# Side-chain replacements in an antibody against a MerR family regulator

The target was a MerR family transcriptional regulator from Salipiger, possibly a single domain of it. Its site was mostly helical, with a short loop, and mixed charged side chains with nonpolar surface.

Target sequence: MRIAEFARATGFPVDTLRYYEKIGLIDPPLRDSAGHRVYGDAELRWAEFLHRLRTTGMSISEMLAYARARAEGDATAPERAEMLRQHRAEVAARVANLQECLSVLDTKIATYEAMMSDAKGPDHAAPDHRDQRGTRPQAAE

The binder was an antibody Fv with a heavy chain (HC) and a light chain (LC).

Starting sequences: VH: EVTLKESGPALVKPTQTLTLTCTFSGFSLSTSKVRVGWIRQPPGKALEWLANIWWFGLKNYNPSLKNRLTISKDTSKNQVVLTMTNMDPVDTATYYCARIKYSRFAVWGQGTMVTVSS VL: DIQMTQSPSSLSASVGDRVTITCLASEDIGNYLAWYQQKPGKAPKLLIYAASSLESGVPSRFSGSGSGTDYTLTISSLQPEDFATYYCQQSDFVLWTFGGGTKVEIK

Computed backbone of the complex, before any changes:
């Protein structure tokens, strides 16, 4: 498949794929007789995995460390597993924070629903249970 | 509890090679999957990243200092070692080692002041 | 290389003030940003990681926000122990870079 189709299949913008090639996250693809990049199934599976790592919040430097370890073959499988365990722990911490934010939202909704039942005081200043959730750009799943 | 302590010479002459060690307590480099970094700070100036090392030996260097820096690990001594060649008075700084947790410097040593002068 | 620009370079504030420090990255760093506090003669201490996650043991008056290239550290009510220099740091690309620092001084 060509680079535009590959970008759609992997979820990466074309410019991101070119950058990943430049820094060594993905191998340079084969080119057809017109000089266009051509990608196969192995490249697709690898890029889909990189997309999962990136969308769950893995930095480029960590993805590069993973790719360098992978290039050394099966001997680094234990180390790659540990890298994924550490990443999973960071993702789990962010999930726990989001679950706490949902709990705060539930409390706030319940407060407003109680206010809807209590029409006695137009100047009622209910405590604001809304918490400033830290920005989590990875909500794109 | 993890602690780190930097050690090395307080005074180095220009052109000499600086060797700094970071000694870990509270865990073992041979069995732990930890990452370590070195950072420096000239007096009254900002922090500057120098190098990182992964538990499996992958290394990264600040490109402006790459030809002068070597980072290594001695698991038998529970140490990470930084070597910096061709020292110059502009390299006078406090040198820190730090444990990297994911993408951040989570635990810092106290720092060691290195003065480069004749 | 990713350049990190902190502003202001220094500020004067009183106890109880709301303080805001800005960090601009030269390109999108995907929220791979940390904030550190450094008191004179001491090592830096991690406050915020991943742009907005509060490190364990750090008071809740500290918060981080932002995305892409623009990031902010906020101290909601400045305390006497908060007079220090603050640094941002990016870790998305292999060259990890710090901002120039913001010194928060007593007014």

Numbering ran sequentially along each chain, and residues not marked HC or LC belong to the target. All structures, like all gains, losses and ties, were computed rather than measured. Each candidate was made from, and compared with, the baseline: the best design up to that point.

## S to N at HC position 103

With N in place, predicted binding rose. HC S103, in CDR-H3, had only grazed S59 and E62, and HC N103 made no lasting contact, so the contacts did not explain the gain. The replacement entered the baseline.

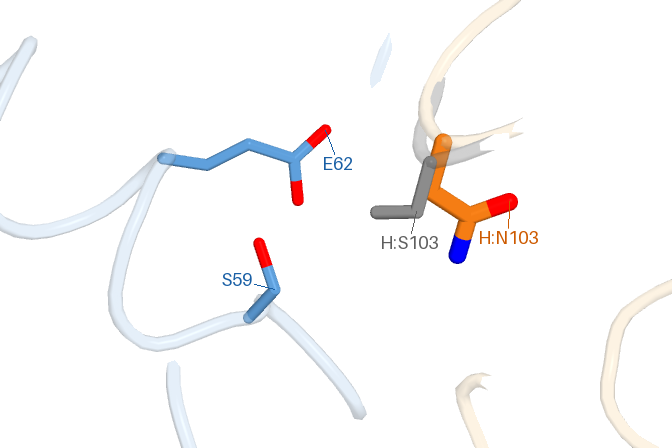
S to N at HC position 103 beside S59 and E62, with the old side chain gray, the new one orange and target residues blue. Only one of the repeated predictions is pictured each time, with dashes for its possible hydrogen bonds; only those that persist from model to model count as bonds in the text.

## G to N at LC position 30 and Y to I at LC position 32

The predicted outcome for this CDR-L1 pair was a large gain of affinity. LC G30 had made no stable contact, whereas LC N30 lay against R54 and hydrogen-bonded to its backbone. LC Y32 had covered G57, M58 and S59 and bonded to their backbone, while the smaller LC I32 touched only S59. Elsewhere, HC Y102 gained contact with Q86, and HC R35 lost its salt bridge to E62.

Either replacement could have contributed, and both were carried forward.

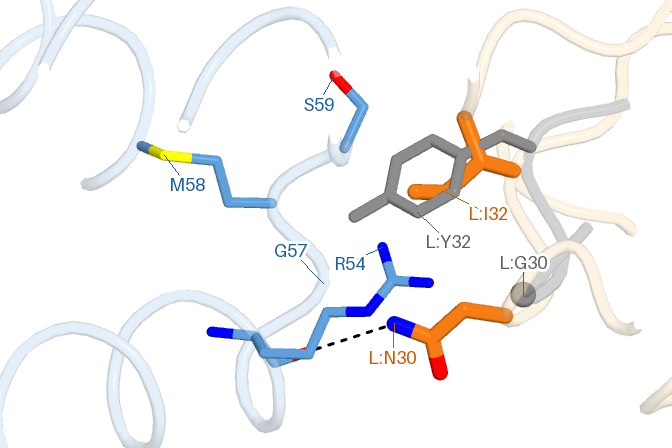
G to N at LC position 30 and Y to I at LC position 32, with R54, G57, M58 and S59.

## Y to G at HC position 102

The computed verdict was greatly reduced binding. HC Y102, in CDR-H3, had hydrogen-bonded to E62 and H87 and also rested against Q86 and E90. With glycine, the complex could not be modelled reliably. Losing the ring probably removed packing and loosened the loop, with nothing in this candidate to compensate. The baseline stood.

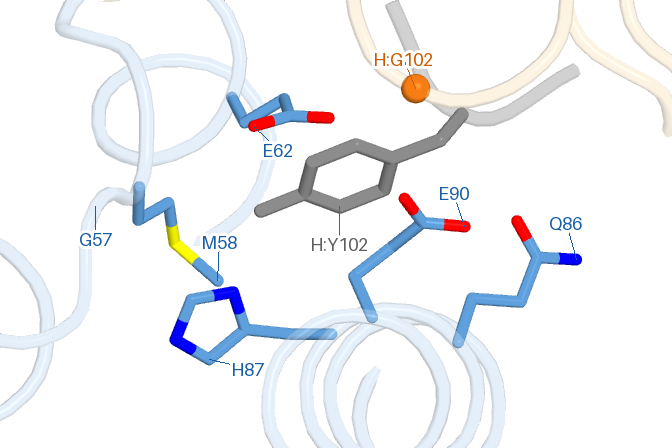
Y to G at HC position 102, overlaid on the baseline pose near E62, Q86, H87 and E90.

## D to W at LC position 92

Against this candidate, the baseline held a large advantage in predicted binding and was retained. LC D92, in CDR-L3, had formed a salt bridge with R54 and hydrogen bonds to the backbone of I60 and S61. Tryptophan gave no dependable pose, plausibly because a bulky, neutral ring could not stand in for a compact carboxylate.

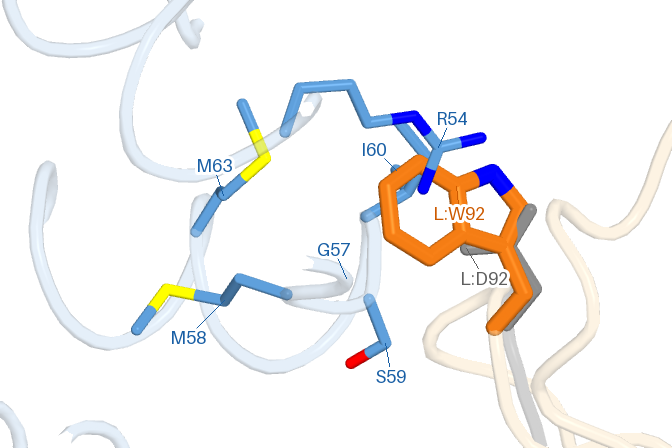
D to W at LC position 92, overlaid on the baseline pose near R54, S59 and I60.

## D to Y at LC position 92

Introducing tyrosine was expected to make binding much weaker. No convincing arrangement of the complex emerged. Tyrosine can hydrogen-bond, but it apparently could not replace the charge and short reach that suited LC D92 to R54 and the I60 backbone. Aspartate stayed.

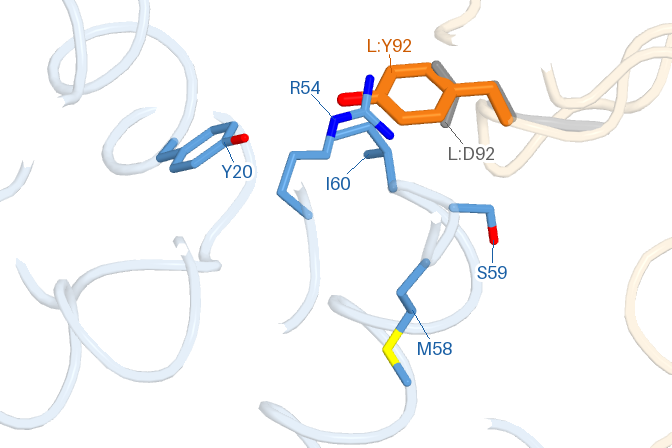
D to Y at LC position 92, overlaid on the baseline pose near Y20, R54 and I60.

## R to Y at HC position 35 and R to K at HC position 104

With both in place, modelled binding fell sharply. HC R35, in CDR-H1, had brushed S61 and E62, and tyrosine brushed only E62. In CDR-H3, HC K104 preserved arginine's salt bridge to E90, while HC Y102 lost its hydrogen bond to E62. These modest shifts hardly accounted for so large a drop, and neither replacement could be singled out. Both were dropped.

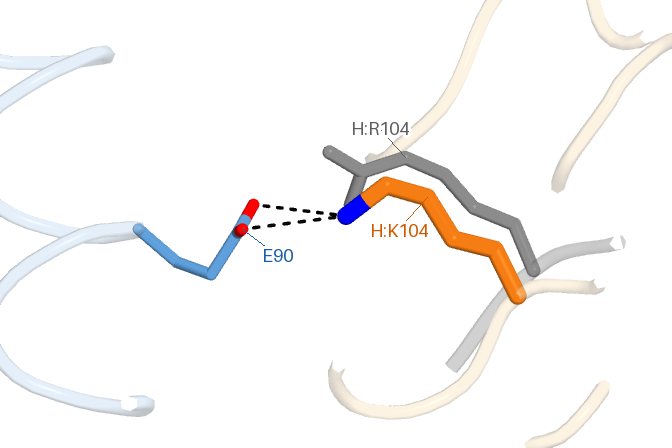
R to K at HC position 104, with E90.

## L to Y at HC position 58 and Y to H at HC position 102

The prediction for this pair was essentially no change in affinity. HC Y58, in CDR-H2, sat against A65 and R68 as leucine had. HC H102 kept the hydrogen bond to E62 and exchanged the one to H87 for one to the Q86 backbone. HC N103 also gained bonds to S59 and E62, and LC D92 gained packing against I60. The new contacts brought no clear net benefit, so the baseline remained.

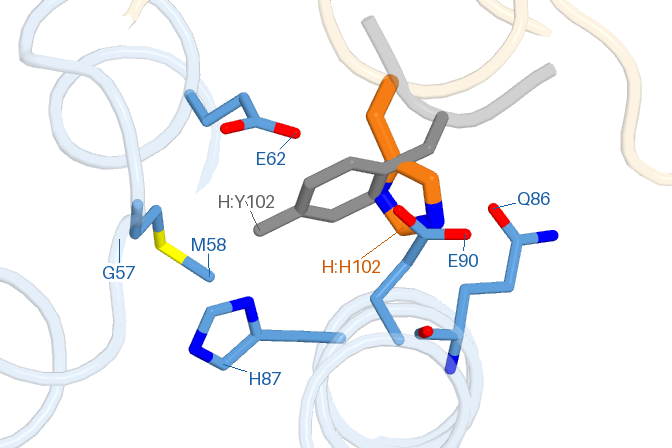
Y to H at HC position 102, with E62, Q86, H87 and E90.

## K to R at HC position 101 and S to R at LC position 91

The modelled verdict was much poorer binding, and neither replacement was kept. HC K101 had lightly touched E90, and LC S91 had skimmed S59 and S61. The candidate could not be placed with confidence. A long arginine in place of serine may have crowded the region beside LC D92, although the two replacements were not tested separately.

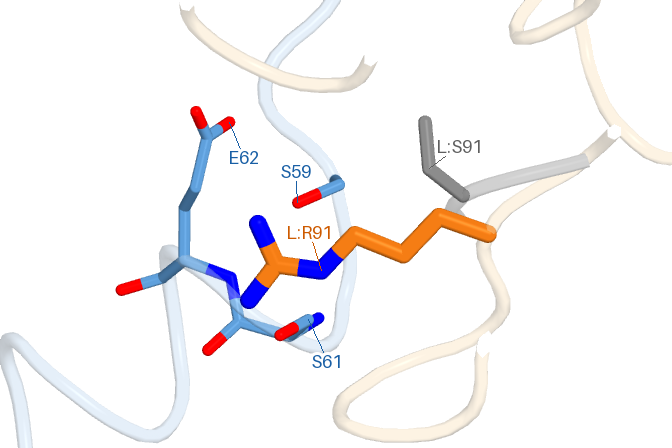
S to R at LC position 91, overlaid on the baseline pose near S59, S61 and E62.

## F to N at HC position 56

The comparison of predicted binding strongly favored the baseline. HC F56, in CDR-H2, had pressed against E79 and M83, and asparagine left the pose uncertain. A small polar amide was probably a poor substitute for a ring next to nonpolar methionine. Phenylalanine was retained.

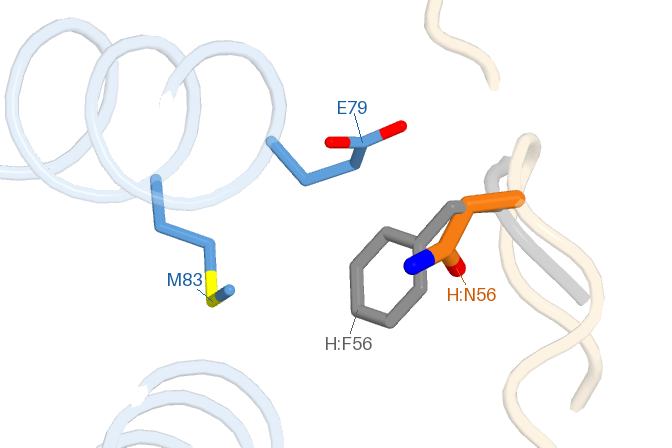
F to N at HC position 56, overlaid on the baseline pose near E79 and M83.

## L to F at HC position 58 and N to I at HC position 103

Adding this pair was predicted to weaken binding greatly. HC L58 had lain against A65 and R68, while HC N103 had just reached E62. No reliable pose resulted. Either the larger ring or a branched, nonpolar side chain near glutamate might have interfered. The baseline was unchanged.

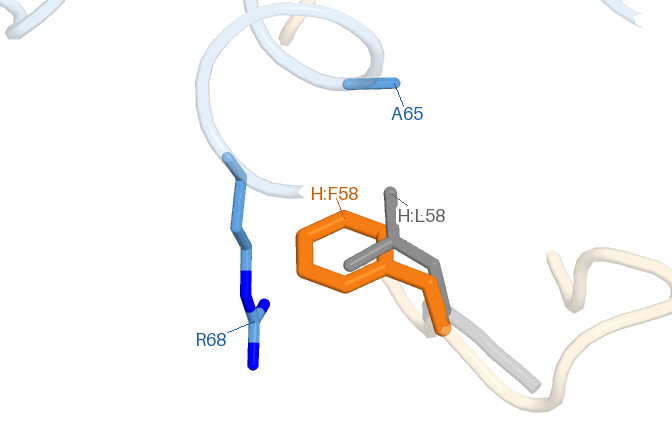
L to F at HC position 58, overlaid on the baseline pose near A65 and R68.

## L to F at HC position 58

With only this replacement in place, computed binding stayed about level. HC F58 met A65 and R68, as leucine had. HC R35 gained a salt bridge to E62 and a hydrogen bond to Q86, while HC W54 lost packing against E62 and M83, and HC Y102 lost its bond to E62.

Tolerance of the ring pointed to HC I103, alone or in combination, as the previous candidate's problem. The baseline kept leucine.

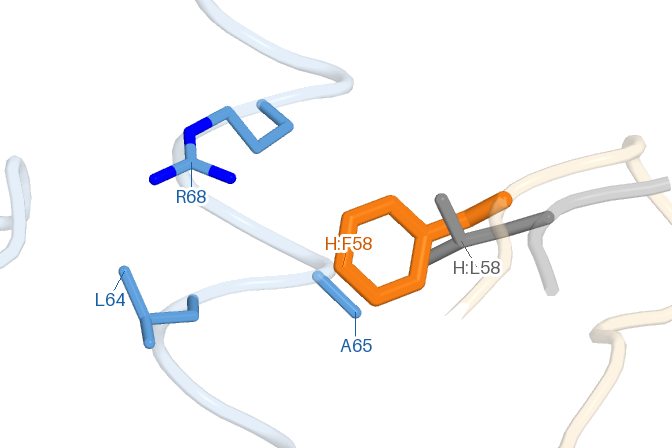
L to F at HC position 58, with L64, A65 and R68.

## N to D at HC position 60 and Y to G at HC position 102

The predicted outcome was a gain of affinity, and both replacements joined the baseline. HC N60, in CDR-H2, had grazed S61, whereas HC D60 formed a salt bridge with R68. HC G102 gave up nearly all of tyrosine's contacts, but neighboring HC N103 now hydrogen-bonded to S59 and E62. LC N30 lost its bond to the R54 backbone.

The same glycine alone had fared very badly on the same baseline, so HC D60 made the difference. Its charge pairing plausibly anchored the binder enough for CDR-H3 to engage without the ring.

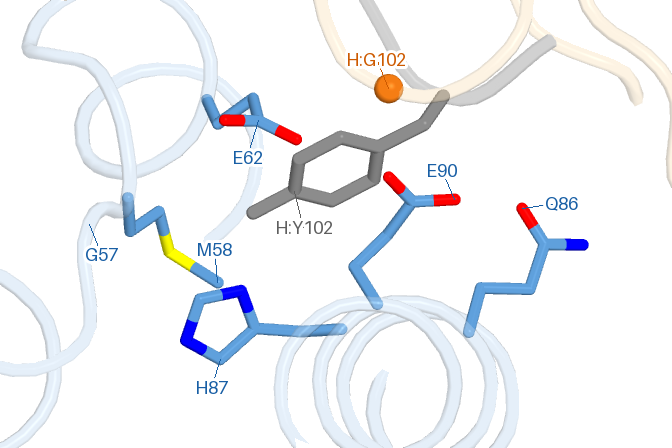
Y to G at HC position 102, with E62, Q86, H87 and E90.

## G to N at HC position 102 and N to Q at HC position 103

The computed verdict was roughly unchanged binding. HC N102 leaned on E90, where glycine had only skimmed E62. The longer HC Q103 still bonded to E62 but traded the S59 hydrogen bond for one to the G57 backbone. Either amide seemed to suit this polar patch, and the baseline stood.

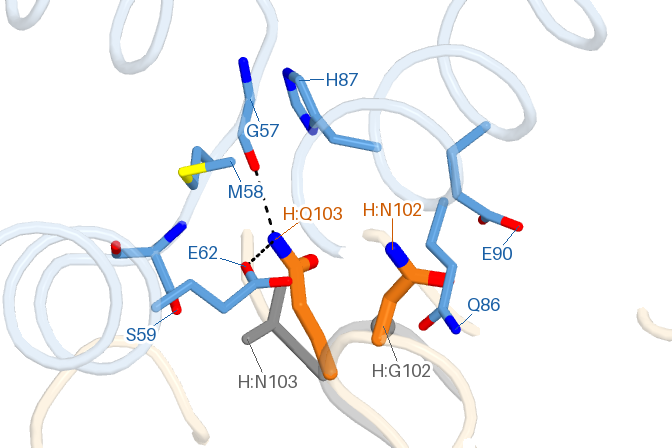
G to N at HC position 102 and N to Q at HC position 103, with G57, S59, E62 and E90.

## W to M at HC position 55

In modelled binding, the advantage went to the baseline by a wide margin. HC M55, in CDR-H2, contacted E82, M83 and Q86 just as tryptophan had, while HC W54 lost M83 and gained S61. A flexible chain presumably covered the same helix less well than a broad, rigid ring. Tryptophan stayed.

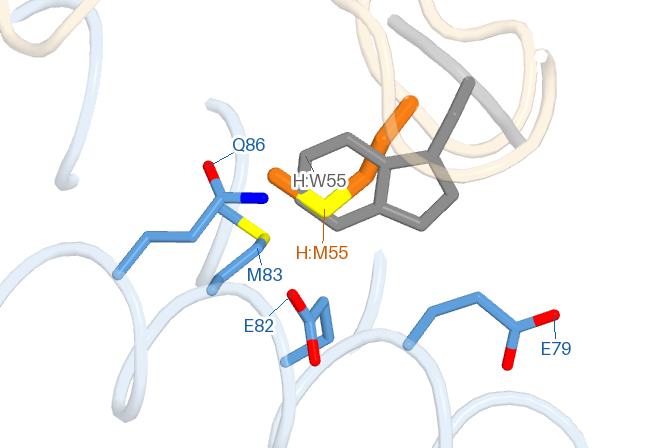
W to M at HC position 55, with E79, E82, M83 and Q86.

## R to G at HC position 35 and D to A at LC position 92

Making both replacements was expected to leave binding far weaker, and no trustworthy pose emerged. HC R35 had only brushed E62, whereas LC D92 had engaged R54, I60 and S61. Loss of the carboxylate would fit the other results at LC position 92, though glycine might also have destabilized the HC. Neither was kept.

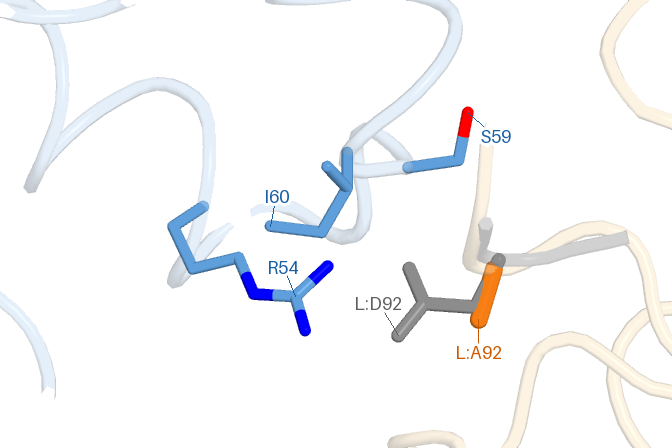
D to A at LC position 92, overlaid on the baseline pose near R54, S59 and I60.

## I to Y at LC position 32

With tyrosine restored, predicted binding fell steeply. LC I32 had touched only S59, while LC Y32 covered G57 through S59 and bonded to the backbone of G57 and M58. These richer contacts did not explain the loss, but the single replacement showed that isoleucine mattered in this background. It was retained.

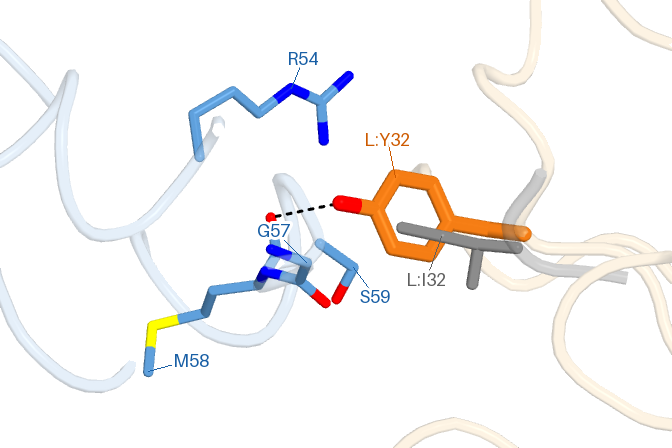
I to Y at LC position 32, with R54, G57, M58 and S59.

## The best design and what the target favored

The best design had far stronger predicted binding than the start. Its HC carried N to D at position 60, Y to G at position 102 and S to N at position 103. Its LC carried G to N at position 30 and Y to I at position 32.

Final sequences: VH: EVTLKESGPALVKPTQTLTLTCTFSGFSLSTSKVRVGWIRQPPGKALEWLANIWWFGLKDYNPSLKNRLTISKDTSKNQVVLTMTNMDPVDTATYYCARIKGNRFAVWGQGTMVTVSS VL: DIQMTQSPSSLSASVGDRVTITCLASEDINNILAWYQQKPGKAPKLLIYAASSLESGVPSRFSGSGSGTDYTLTISSLQPEDFATYYCQQSDFVLWTFGGGTKVEIK

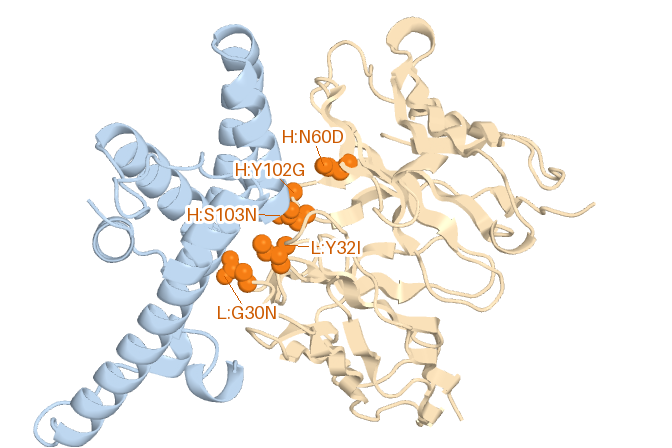
The whole final complex, with the target pale blue, the binder pale orange and side chains that differ from the start as orange spheres.

In this confidently modelled interface, HC W54, HC W55 and HC F56 covered the helical surface around M83. Salt bridges joined LC D92 to R54, HC D60 to R68 and HC R104 to E90. The predictions favored large aromatics at HC positions 55 and 56, aspartate at LC position 92 and HC position 60, an amide at HC position 103, and isoleucine over tyrosine at LC position 32. HC position 58 accepted leucine or an aromatic ring.

They argued against replacing LC D92, giving up the rings of HC W55 or HC F56, or using HC G102 without HC D60. Replacements at HC positions 35, 101 and 104 and LC position 91 also fared badly, as did HC I103, but these were tried only in pairs, which left their individual effects uncertain.